Our target is a JAB domain-containing protein from Bacillaceae, with this sequence: MSAKRILSAFGLASHIRRYKKDEGYIVRSPEDAAKFFNDLEGLQQEYFDAIFLNTKNVVISRKNIFKGSLNASIVHPRETFKDAIRLSAASIVVAHNHPSGNANPSREDIEVTKRLSEVGKTVGIELLDHVIIGSGGSFVSMKEKGFV

Our starting design is a 75-residue minibinder: QETAEEARRRRIYNRMLQAFLRALDRLEYLQEMASGPYISAGEKRRYARQIRYYKRLLRALMRIIRAFERKYFRR

Backbone model:
Amino acid sequence: MSAKRILSAFGLASHIRRYKKDEGYIVRSPEDAAKFFNDLEGLQQEYFDAIFLNTKNVVISRKNIFKGSLNASIVHPRETFKDAIRLSAASIVVAHNHPSGNANPSREDIEVTKRLSEVGKTVGIELLDHVIIGSGGSFVSMKEKGFV
Amino acid sequence: QETAEEARRRRIYNRMLQAFLRALDRLEYLQEMASGPYISAGEKRRYARQIRYYKRLLRALMRIIRAFERKYFRR
């Protein structure tokens, strides 16, 4: 009974993820965003990814914007919003991982979040959140921390 | 295959997008300069005026780009 139920749940979960991507994934909470970016967990270097949302918060595209330390670049706004415009996005969510597994934001994470939030307000493509992916399913929402 | 008219529209769109990106780069530079630890009050006011200008320009470019998209890329 347990083994059959576990195998069925695993197969169903995998199937559900595929159908959600095909039918569109809706981001309504930081938890929804963190689940979408859970593949960033456990990677050996930092990845900075964005998802682009329509007016109904359905993910229309996902892109890796860059790899490497966030403290090294101020170009994230231009590359992120270039893609947002080309995709006709209404809003964006960004995420990155900490290879250490500790999702607590760095000073640079906070600065990037504030800069992206300000650009989004200026150009009318709102940054809904910046999610930092840690280990063991942990994450931090910069929106909940008050930086968005 | 892309028609000549479609190619012309895409080139115009790309030029508008490049103008937007240049203005965004300039705004980000000005915001960094305005937050410098040793700038004078006079320099800060000058940066603030330039920042306001580029914010207005970016909003105008966004409106133009979105209007172009609605007209030619909605299908």
């Amino acid at each position: 009974m347990s083994a059959k139920r576990i195998l069925s749940a695993f197969g169903l979960a995998s199937h559900i993820r595929r159908y959600k991507k095909d039918e569109g994934y809706i981001v309504r909470s930081p938890e929804d965003a963190a689940k979408f970016f859970n593949d960033l967990e456990g990677l050996q270097q930092e990845y900075f990814d964005a998802i682009f949302l329509n007016t109904k918060n359905v993910v229309i595209s996902r892109k890796n914007i860059f790899k490497g330390s966030l403290n090294a670049s101020i170009v994230h706004p231009r590359e992120t919003f270039k893609d947002a415009i080309r995709l006709s996005a209404a809003s964006i969510v960004v995420a990155h991982n900490h290879p250490s597994g500790n999702a607590n934001p760095s000073r640079e994470d906070i600065e990037v979040t504030k800069r992206l939030s300000e650009v989004g307000k200026t150009v009318g493509i709102e940054l809904l959140d910046h999610v930092i992916i840690g280990s063991g399913g942990s994450f931090v929402s910069m929106k909940e921390k008050g930086f968005v | 295959q892309e028609t000549a008219e479609e190619a012309r529209r895409r080139r115009i769109y790309n030029r508008m997008l490049q103008a937007f990106l240049r203005a965004l780069d300039r705004l980000e530079y000005l915001q960094e300069m305005a937050s410098g630890p040793y700038i004078s009050a006079g320099e800060k006011r000058r940066y603030a005026r330039q920042i306001r200008y580029y914010k207005r320009l970016l909003r105008a470019l966004m409106r133009i780009i979105r209007a172009f998209e609605r007209k030619y890329f909605r299908r």

The site is a mostly helical patch of the target. Its nonpolar surface includes Pro77, Phe81, Ile85, Val119 and Val123, with the charged side chains of Arg78, Lys82, Arg86, Arg115 and Glu118 alongside. The binder meets it with two helices. The first supplies Leu17, Phe20, Leu21, Leu24 and Glu28, plus a salt bridge from Asp25 to target Arg78. The second supplies Lys55, Met62, Arg66 and Glu69.

Every structure and outcome here is computed by a model, and none is measured at the bench. Each step mutates the best design so far, which we call the parent sequence, and is judged against it.

We begin with tyrosine in place of Leu21, methionine in place of Glu28 and tryptophan in place of Ile65. The combination is predicted to be harmful. Met28 reaches beyond target Pro77 to Ile74, Arg115 and Val119, but Tyr21 keeps only the leucine's contact with target Lys82, giving up Arg78. Trp65 stays on the margin. Binder Leu17 also loses target Ile85 and Arg86, and binder Leu24 loses target Val119. These losses may outweigh the gain, and we keep the starting design.

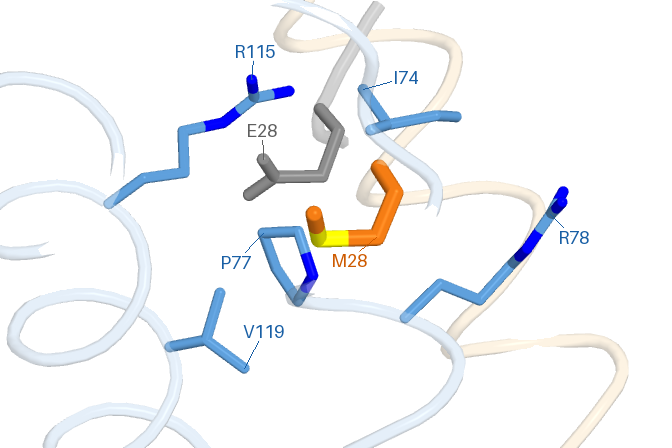
Methionine in place of Glu28 near target Ile74, Pro77, Arg115 and Val119, with the old side chain gray, the new one orange and the target's residues blue. Only one of the repeated predictions is pictured each time, with dashes for its possible hydrogen bonds; the text counts only contacts that most of the models share.

Next comes tryptophan in place of Leu21, alone, which is predicted to be strongly deleterious. The leucine lies against target Arg78 and Lys82; with tryptophan, the binder can no longer be placed reliably. The likely reading is that a large, rigid ring has no room here.

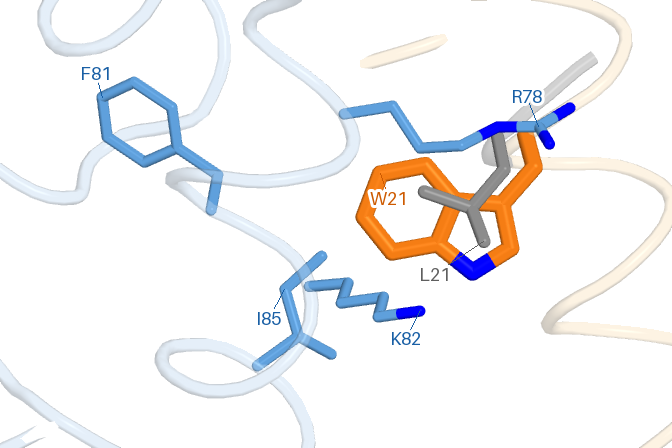
Tryptophan in place of Leu21, beside target Arg78, Phe81, Lys82 and Ile85.

Valine in place of Glu28 is predicted to be beneficial. Where glutamate touches target Pro77, valine adds Ile74 and Arg115, suggesting that a compact nonpolar group suits this spot. Binder Glu32 gains a salt bridge to target Arg115, and binder Arg59 settles against target Thr122, although hydrogen bonds from binder Arg66 and Glu69 to target Ala89 and Ser88 disappear. Val28 enters the parent sequence.

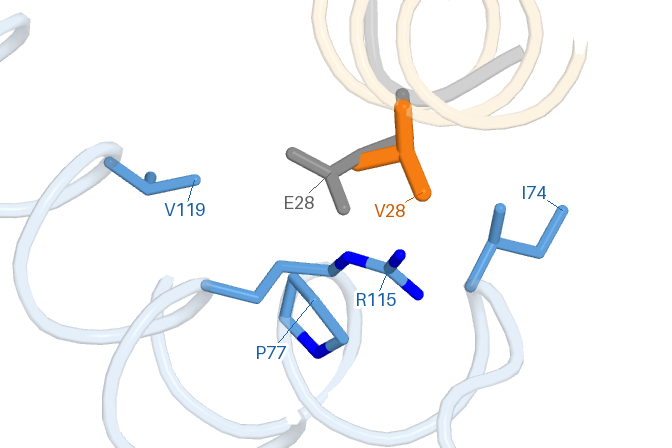
Valine in place of Glu28, among target Ile74, Pro77, Arg115 and Val119.

With leucine in place of Ile65, the effect is predicted to be neutral. Either side chain only grazes target Ile85, so there is probably little at stake. The hydrogen bonds lost in the previous step return without evident benefit, and Ile65 stays.

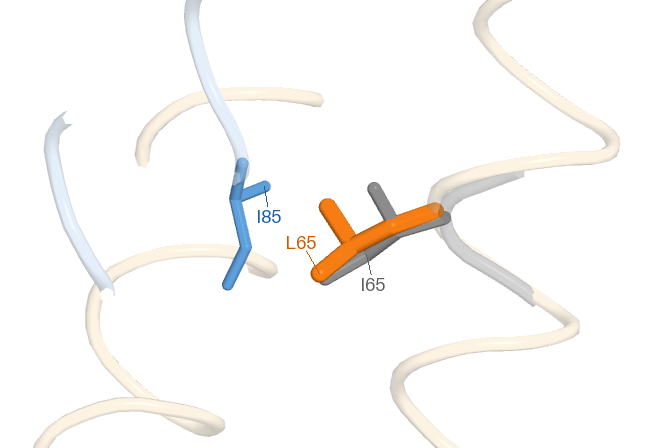
Leucine in place of Ile65, next to target Ile85.

Now take alanine in place of Leu17, leucine in place of Asp25 and glutamate in place of Arg59. Together they are predicted to be very harmful. No dependable complex emerges, so we reason from the parent sequence. Alanine shortens a side chain resting on target Ile85 and Arg86, leucine cannot form the salt bridge to target Arg78, and glutamate reverses a charge beside target Thr122. Any of these could be responsible.

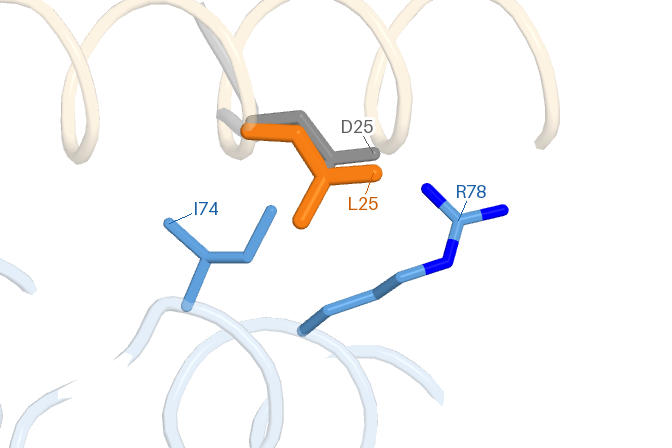
Leucine in place of Asp25, overlaid on the parent's pose near target Ile74 and Arg78.

The next step puts alanine in place of Asp25, isoleucine in place of Met62 and tryptophan in place of Glu69, and is predicted to be severely deleterious. Ile62 still meets target Ile85 and Val123, and Trp69 merely brushes target Ser88. The clearest loss is the salt bridge to target Arg78. That makes removing Asp25 a plausible cause, though the other mutations may contribute.

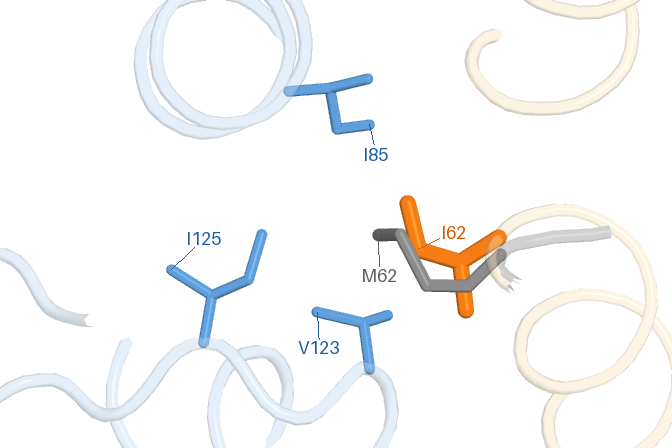
Isoleucine in place of Met62, with target Ile85, Val123 and Ile125.

What about leucine in place of Tyr13, isoleucine in place of Leu21 and methionine in place of Tyr29? This set is predicted to be harmful. Position 13 loses its faint contact with target Ile85 and Arg86, Ile21 retains target Arg78 and Lys82, and position 29 has no lasting partner either way. The cost may be indirect: binder Val28 leaves target Ile74 and binder Arg59 leaves target Thr122, even as the hydrogen bonds to target Ser88 and Ala89 return.

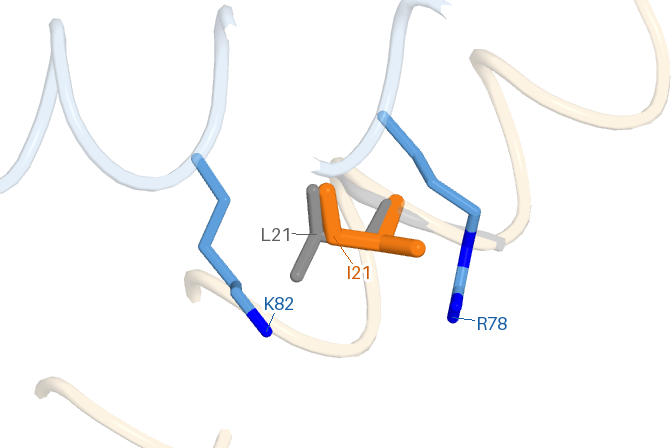
Isoleucine in place of Leu21, alongside target Arg78 and Lys82.

We then try isoleucine in place of Asp25, leucine in place of Lys55 and aspartate in place of Leu58. The result is predicted to be highly deleterious, and the binder's position becomes uncertain. The mutations remove the charge that pairs with target Arg78, alter a contact with target Thr122, and put a carboxylate near nonpolar target Val123, where shedding water could be costly. We cannot separate these effects.

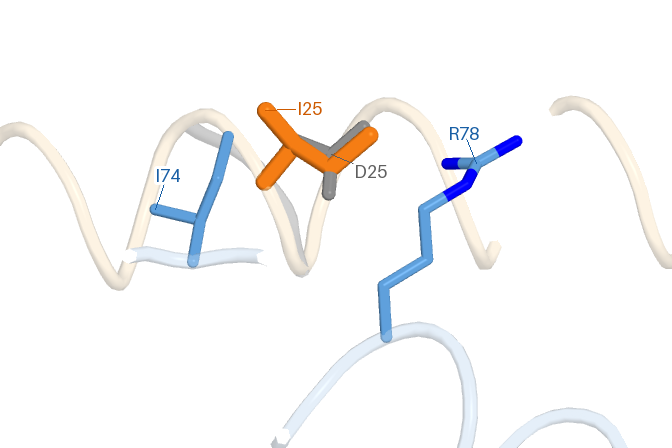
Isoleucine in place of Asp25, superimposed on the parent's pose by target Ile74 and Arg78.

On its own, tyrosine in place of Leu58 is predicted to be very harmful. The leucine hardly reaches target Thr122 and Val123, yet the variant has no trustworthy bound arrangement. Perhaps the ring crowds the target or disturbs the packing of the binder's own helices. A light contact does not guarantee spare room.

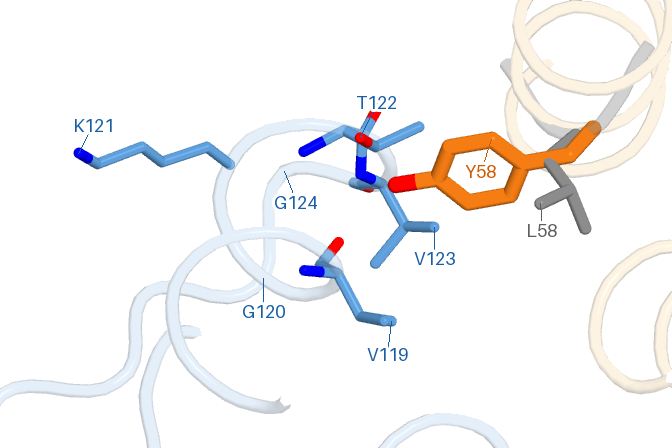
Tyrosine in place of Leu58, laid over the parent's pose beside target Val119 through Gly124.

Our parent sequence still carries only the Val28 mutation when we put lysine in place of Glu69. This is predicted to be helpful. Glutamate only skims target Ile85 and Ser88, whereas lysine hydrogen-bonds to Ser88 and to the target backbone at Ile85 and Arg86. Carbonyl oxygens left exposed at the end of a helix suit a positively charged donor, which probably explains the gain. Binder Arg66 also bonds to the backbone of target Gly124. We carry Lys69 forward.

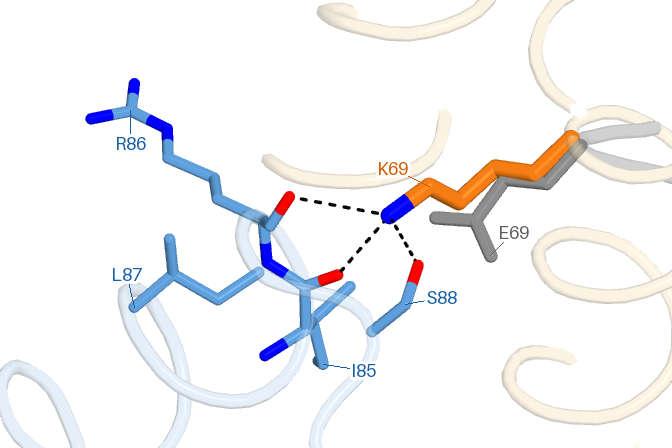
Lysine in place of Glu69, near target Ile85, Arg86, Leu87 and Ser88.

Moving to the first helix, we have glycine in place of Leu21, valine in place of Leu24 and phenylalanine in place of Leu27. The trio is predicted to be beneficial. Gly21 largely withdraws from target Arg78 and Lys82, while Val24 keeps target Pro77 and Val119 and adds Arg78. Phe27 covers target Glu118, Val119 and Thr122, where leucine makes no consistent contact.

Binder Phe20 now reaches target Phe81 and Lys82, and binder Leu58 rests on target Thr122, although binder Lys55 loses its salt bridge to target Glu118 and the bond to target Gly124 goes too. Glycine usually costs helix stability, but smaller side chains may let this helix sit closer. All three mutations join the parent sequence.

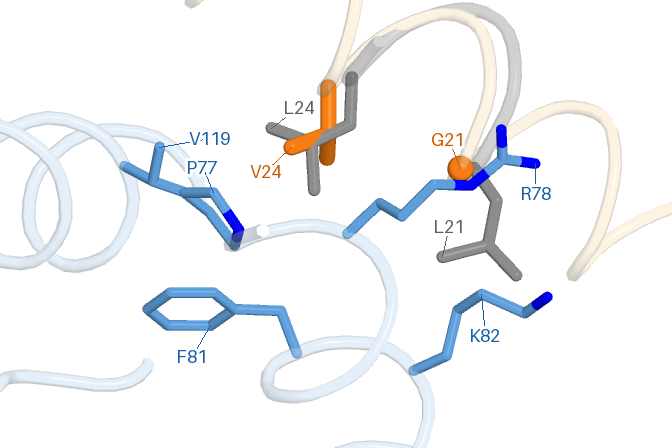
Valine in place of Leu24 and glycine in place of Leu21, facing target Pro77, Arg78, Phe81, Lys82 and Val119.

Aspartate in place of Gln18, asparagine in place of Gln31 and aspartate in place of Ser35 are together predicted to be harmless, but no improvement. From positions with little or no previous contact, Asp18 forms a salt bridge with target Lys82 and Asp35 with target Lys114. Asn31 remains peripheral. Ion pairs at a rim compete with water, which may be why these add nothing, and we leave them out.

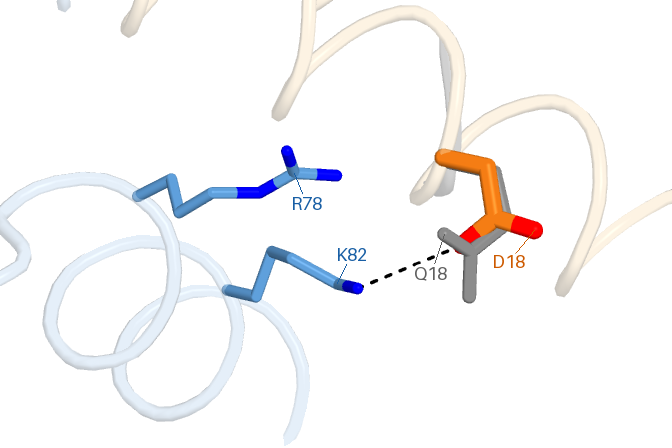
Aspartate in place of Gln18, with target Arg78 and Lys82.

Taken by itself, asparagine in place of Gln31 is predicted to be neutral. Both amides make only glancing contact with target Glu118, so the difference in length seems unimportant. Gln31 stays.

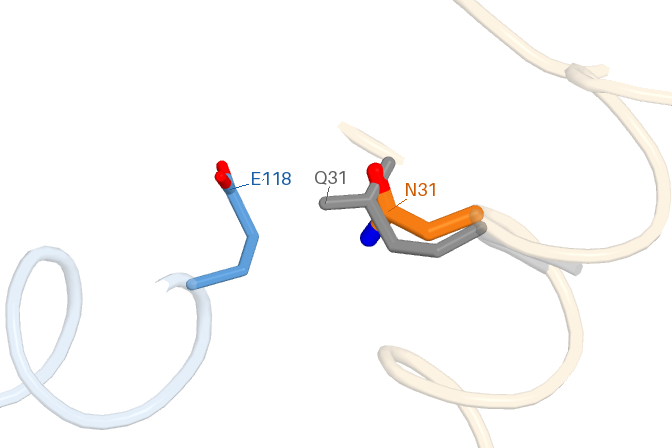
Asparagine in place of Gln31, beside target Glu118.

Now consider a reversal, leucine in place of Gly21. It is predicted to be deleterious. Leucine regains target Arg78 and Lys82, but binder Phe20 loses target Phe81 and Lys82. Because this step isolates position 21, we can credit glycine itself in this background, probably for letting Phe20 approach the target. That also fits the earlier results with tyrosine, tryptophan and isoleucine.

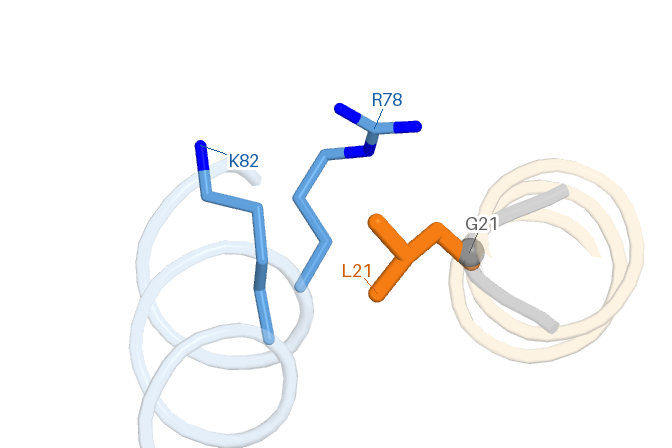
Leucine in place of Gly21, next to target Arg78 and Lys82.

Another step combines alanine in place of Arg22, phenylalanine in place of Val24 and leucine in place of Met62. It is predicted to be extremely harmful, leaving no reliable structure to inspect. In the parent sequence, Arg22 scarcely meets target Arg78, Val24 sits against target Pro77, Arg78 and Val119, and Met62 spans target Ile85, Val123 and Ile125. A ring at 24 may be too bulky, or branched leucine may fit less well than flexible methionine.

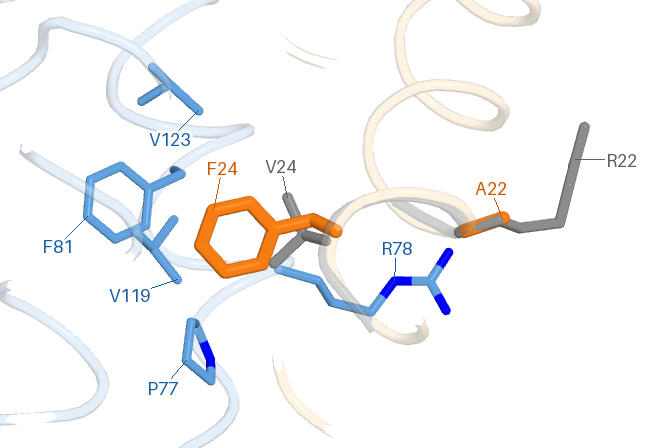
Phenylalanine in place of Val24 and alanine in place of Arg22, overlaid on the parent's pose with target Pro77, Arg78, Phe81, Val119 and Val123.

With threonine in place of Tyr13, asparagine in place of Phe27 and arginine in place of Lys69, the change is predicted to be deleterious. Thr13 loses a marginal contact, and Asn27 gives up the ring's coverage of target Glu118, Val119 and Thr122. Arg69 leans on target Arg86 and bonds to its backbone, but drops the bonds to Ile85 and Ser88. Binder Val28 also leaves target Pro77. Binder Leu17 gains target Lys82 and binder Lys55 recovers its salt bridge, apparently without making up the difference. The parent sequence stands.

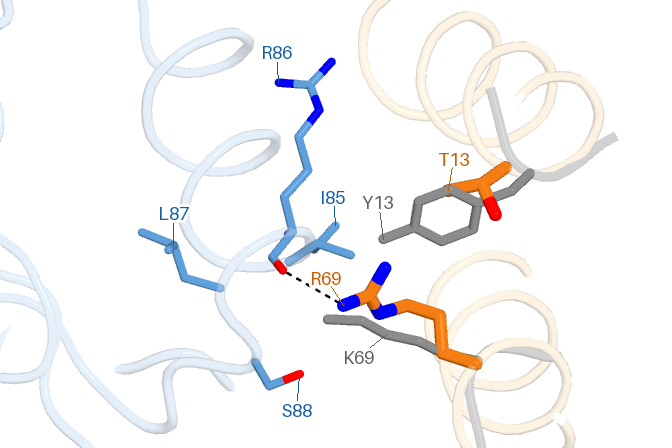
Arginine in place of Lys69 and threonine in place of Tyr13, near target Ile85, Arg86, Leu87 and Ser88.

The best design therefore carries Gly21, Val24, Phe27, Val28 and Lys69. It is predicted to be far better than the start, and its interface is modelled with confidence. Here is its sequence: QETAEEARRRRIYNRMLQAFGRAVDRFVYLQEMASGPYISAGEKRRYARQIRYYKRLLRALMRIIRAFKRKYFRR

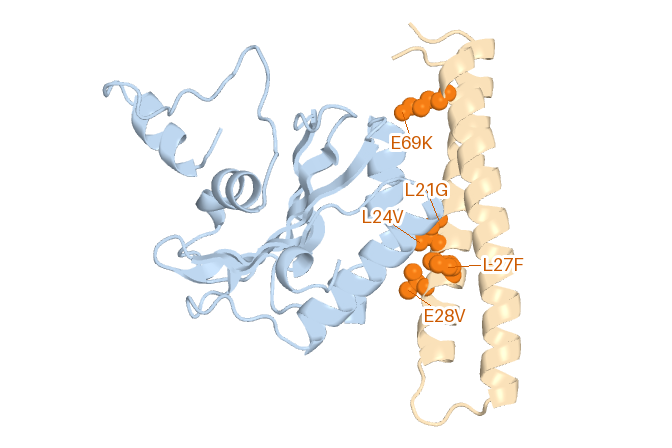
The whole final complex, with the target pale blue, the binder pale orange and the side chains that differ from the start as orange spheres.

So what does this target want? The predictions favor a nonpolar core, with binder Leu17, Phe20 and Met62 around target Ile85, and binder Leu58 against target Thr122 and Val123. Along the first helix they favor glycine at 21, compact valines at 24 and 28 beside target Pro77, and an aromatic ring at 27 over target Glu118, Val119 and Thr122, although positions 24 and 27 are never tested alone. Around that core, they favor lysine at 69 to meet the target backbone near Ser88 and, less certainly, aspartate at 25 to pair with target Arg78. Binder Glu32 also pairs with target Arg115, while binder Lys55 and Arg59 hold target Thr122.

The predictions argue against bulk at 21 and tyrosine at 58. On the evidence of combined mutations, they also discourage a large ring at 24 and the loss of Asp25 or Phe27, while extra salt bridges at the rim bring no predicted gain. Above all, they favor side chains sized to the available space, even where that means giving up a contact so that a neighbor can fit better.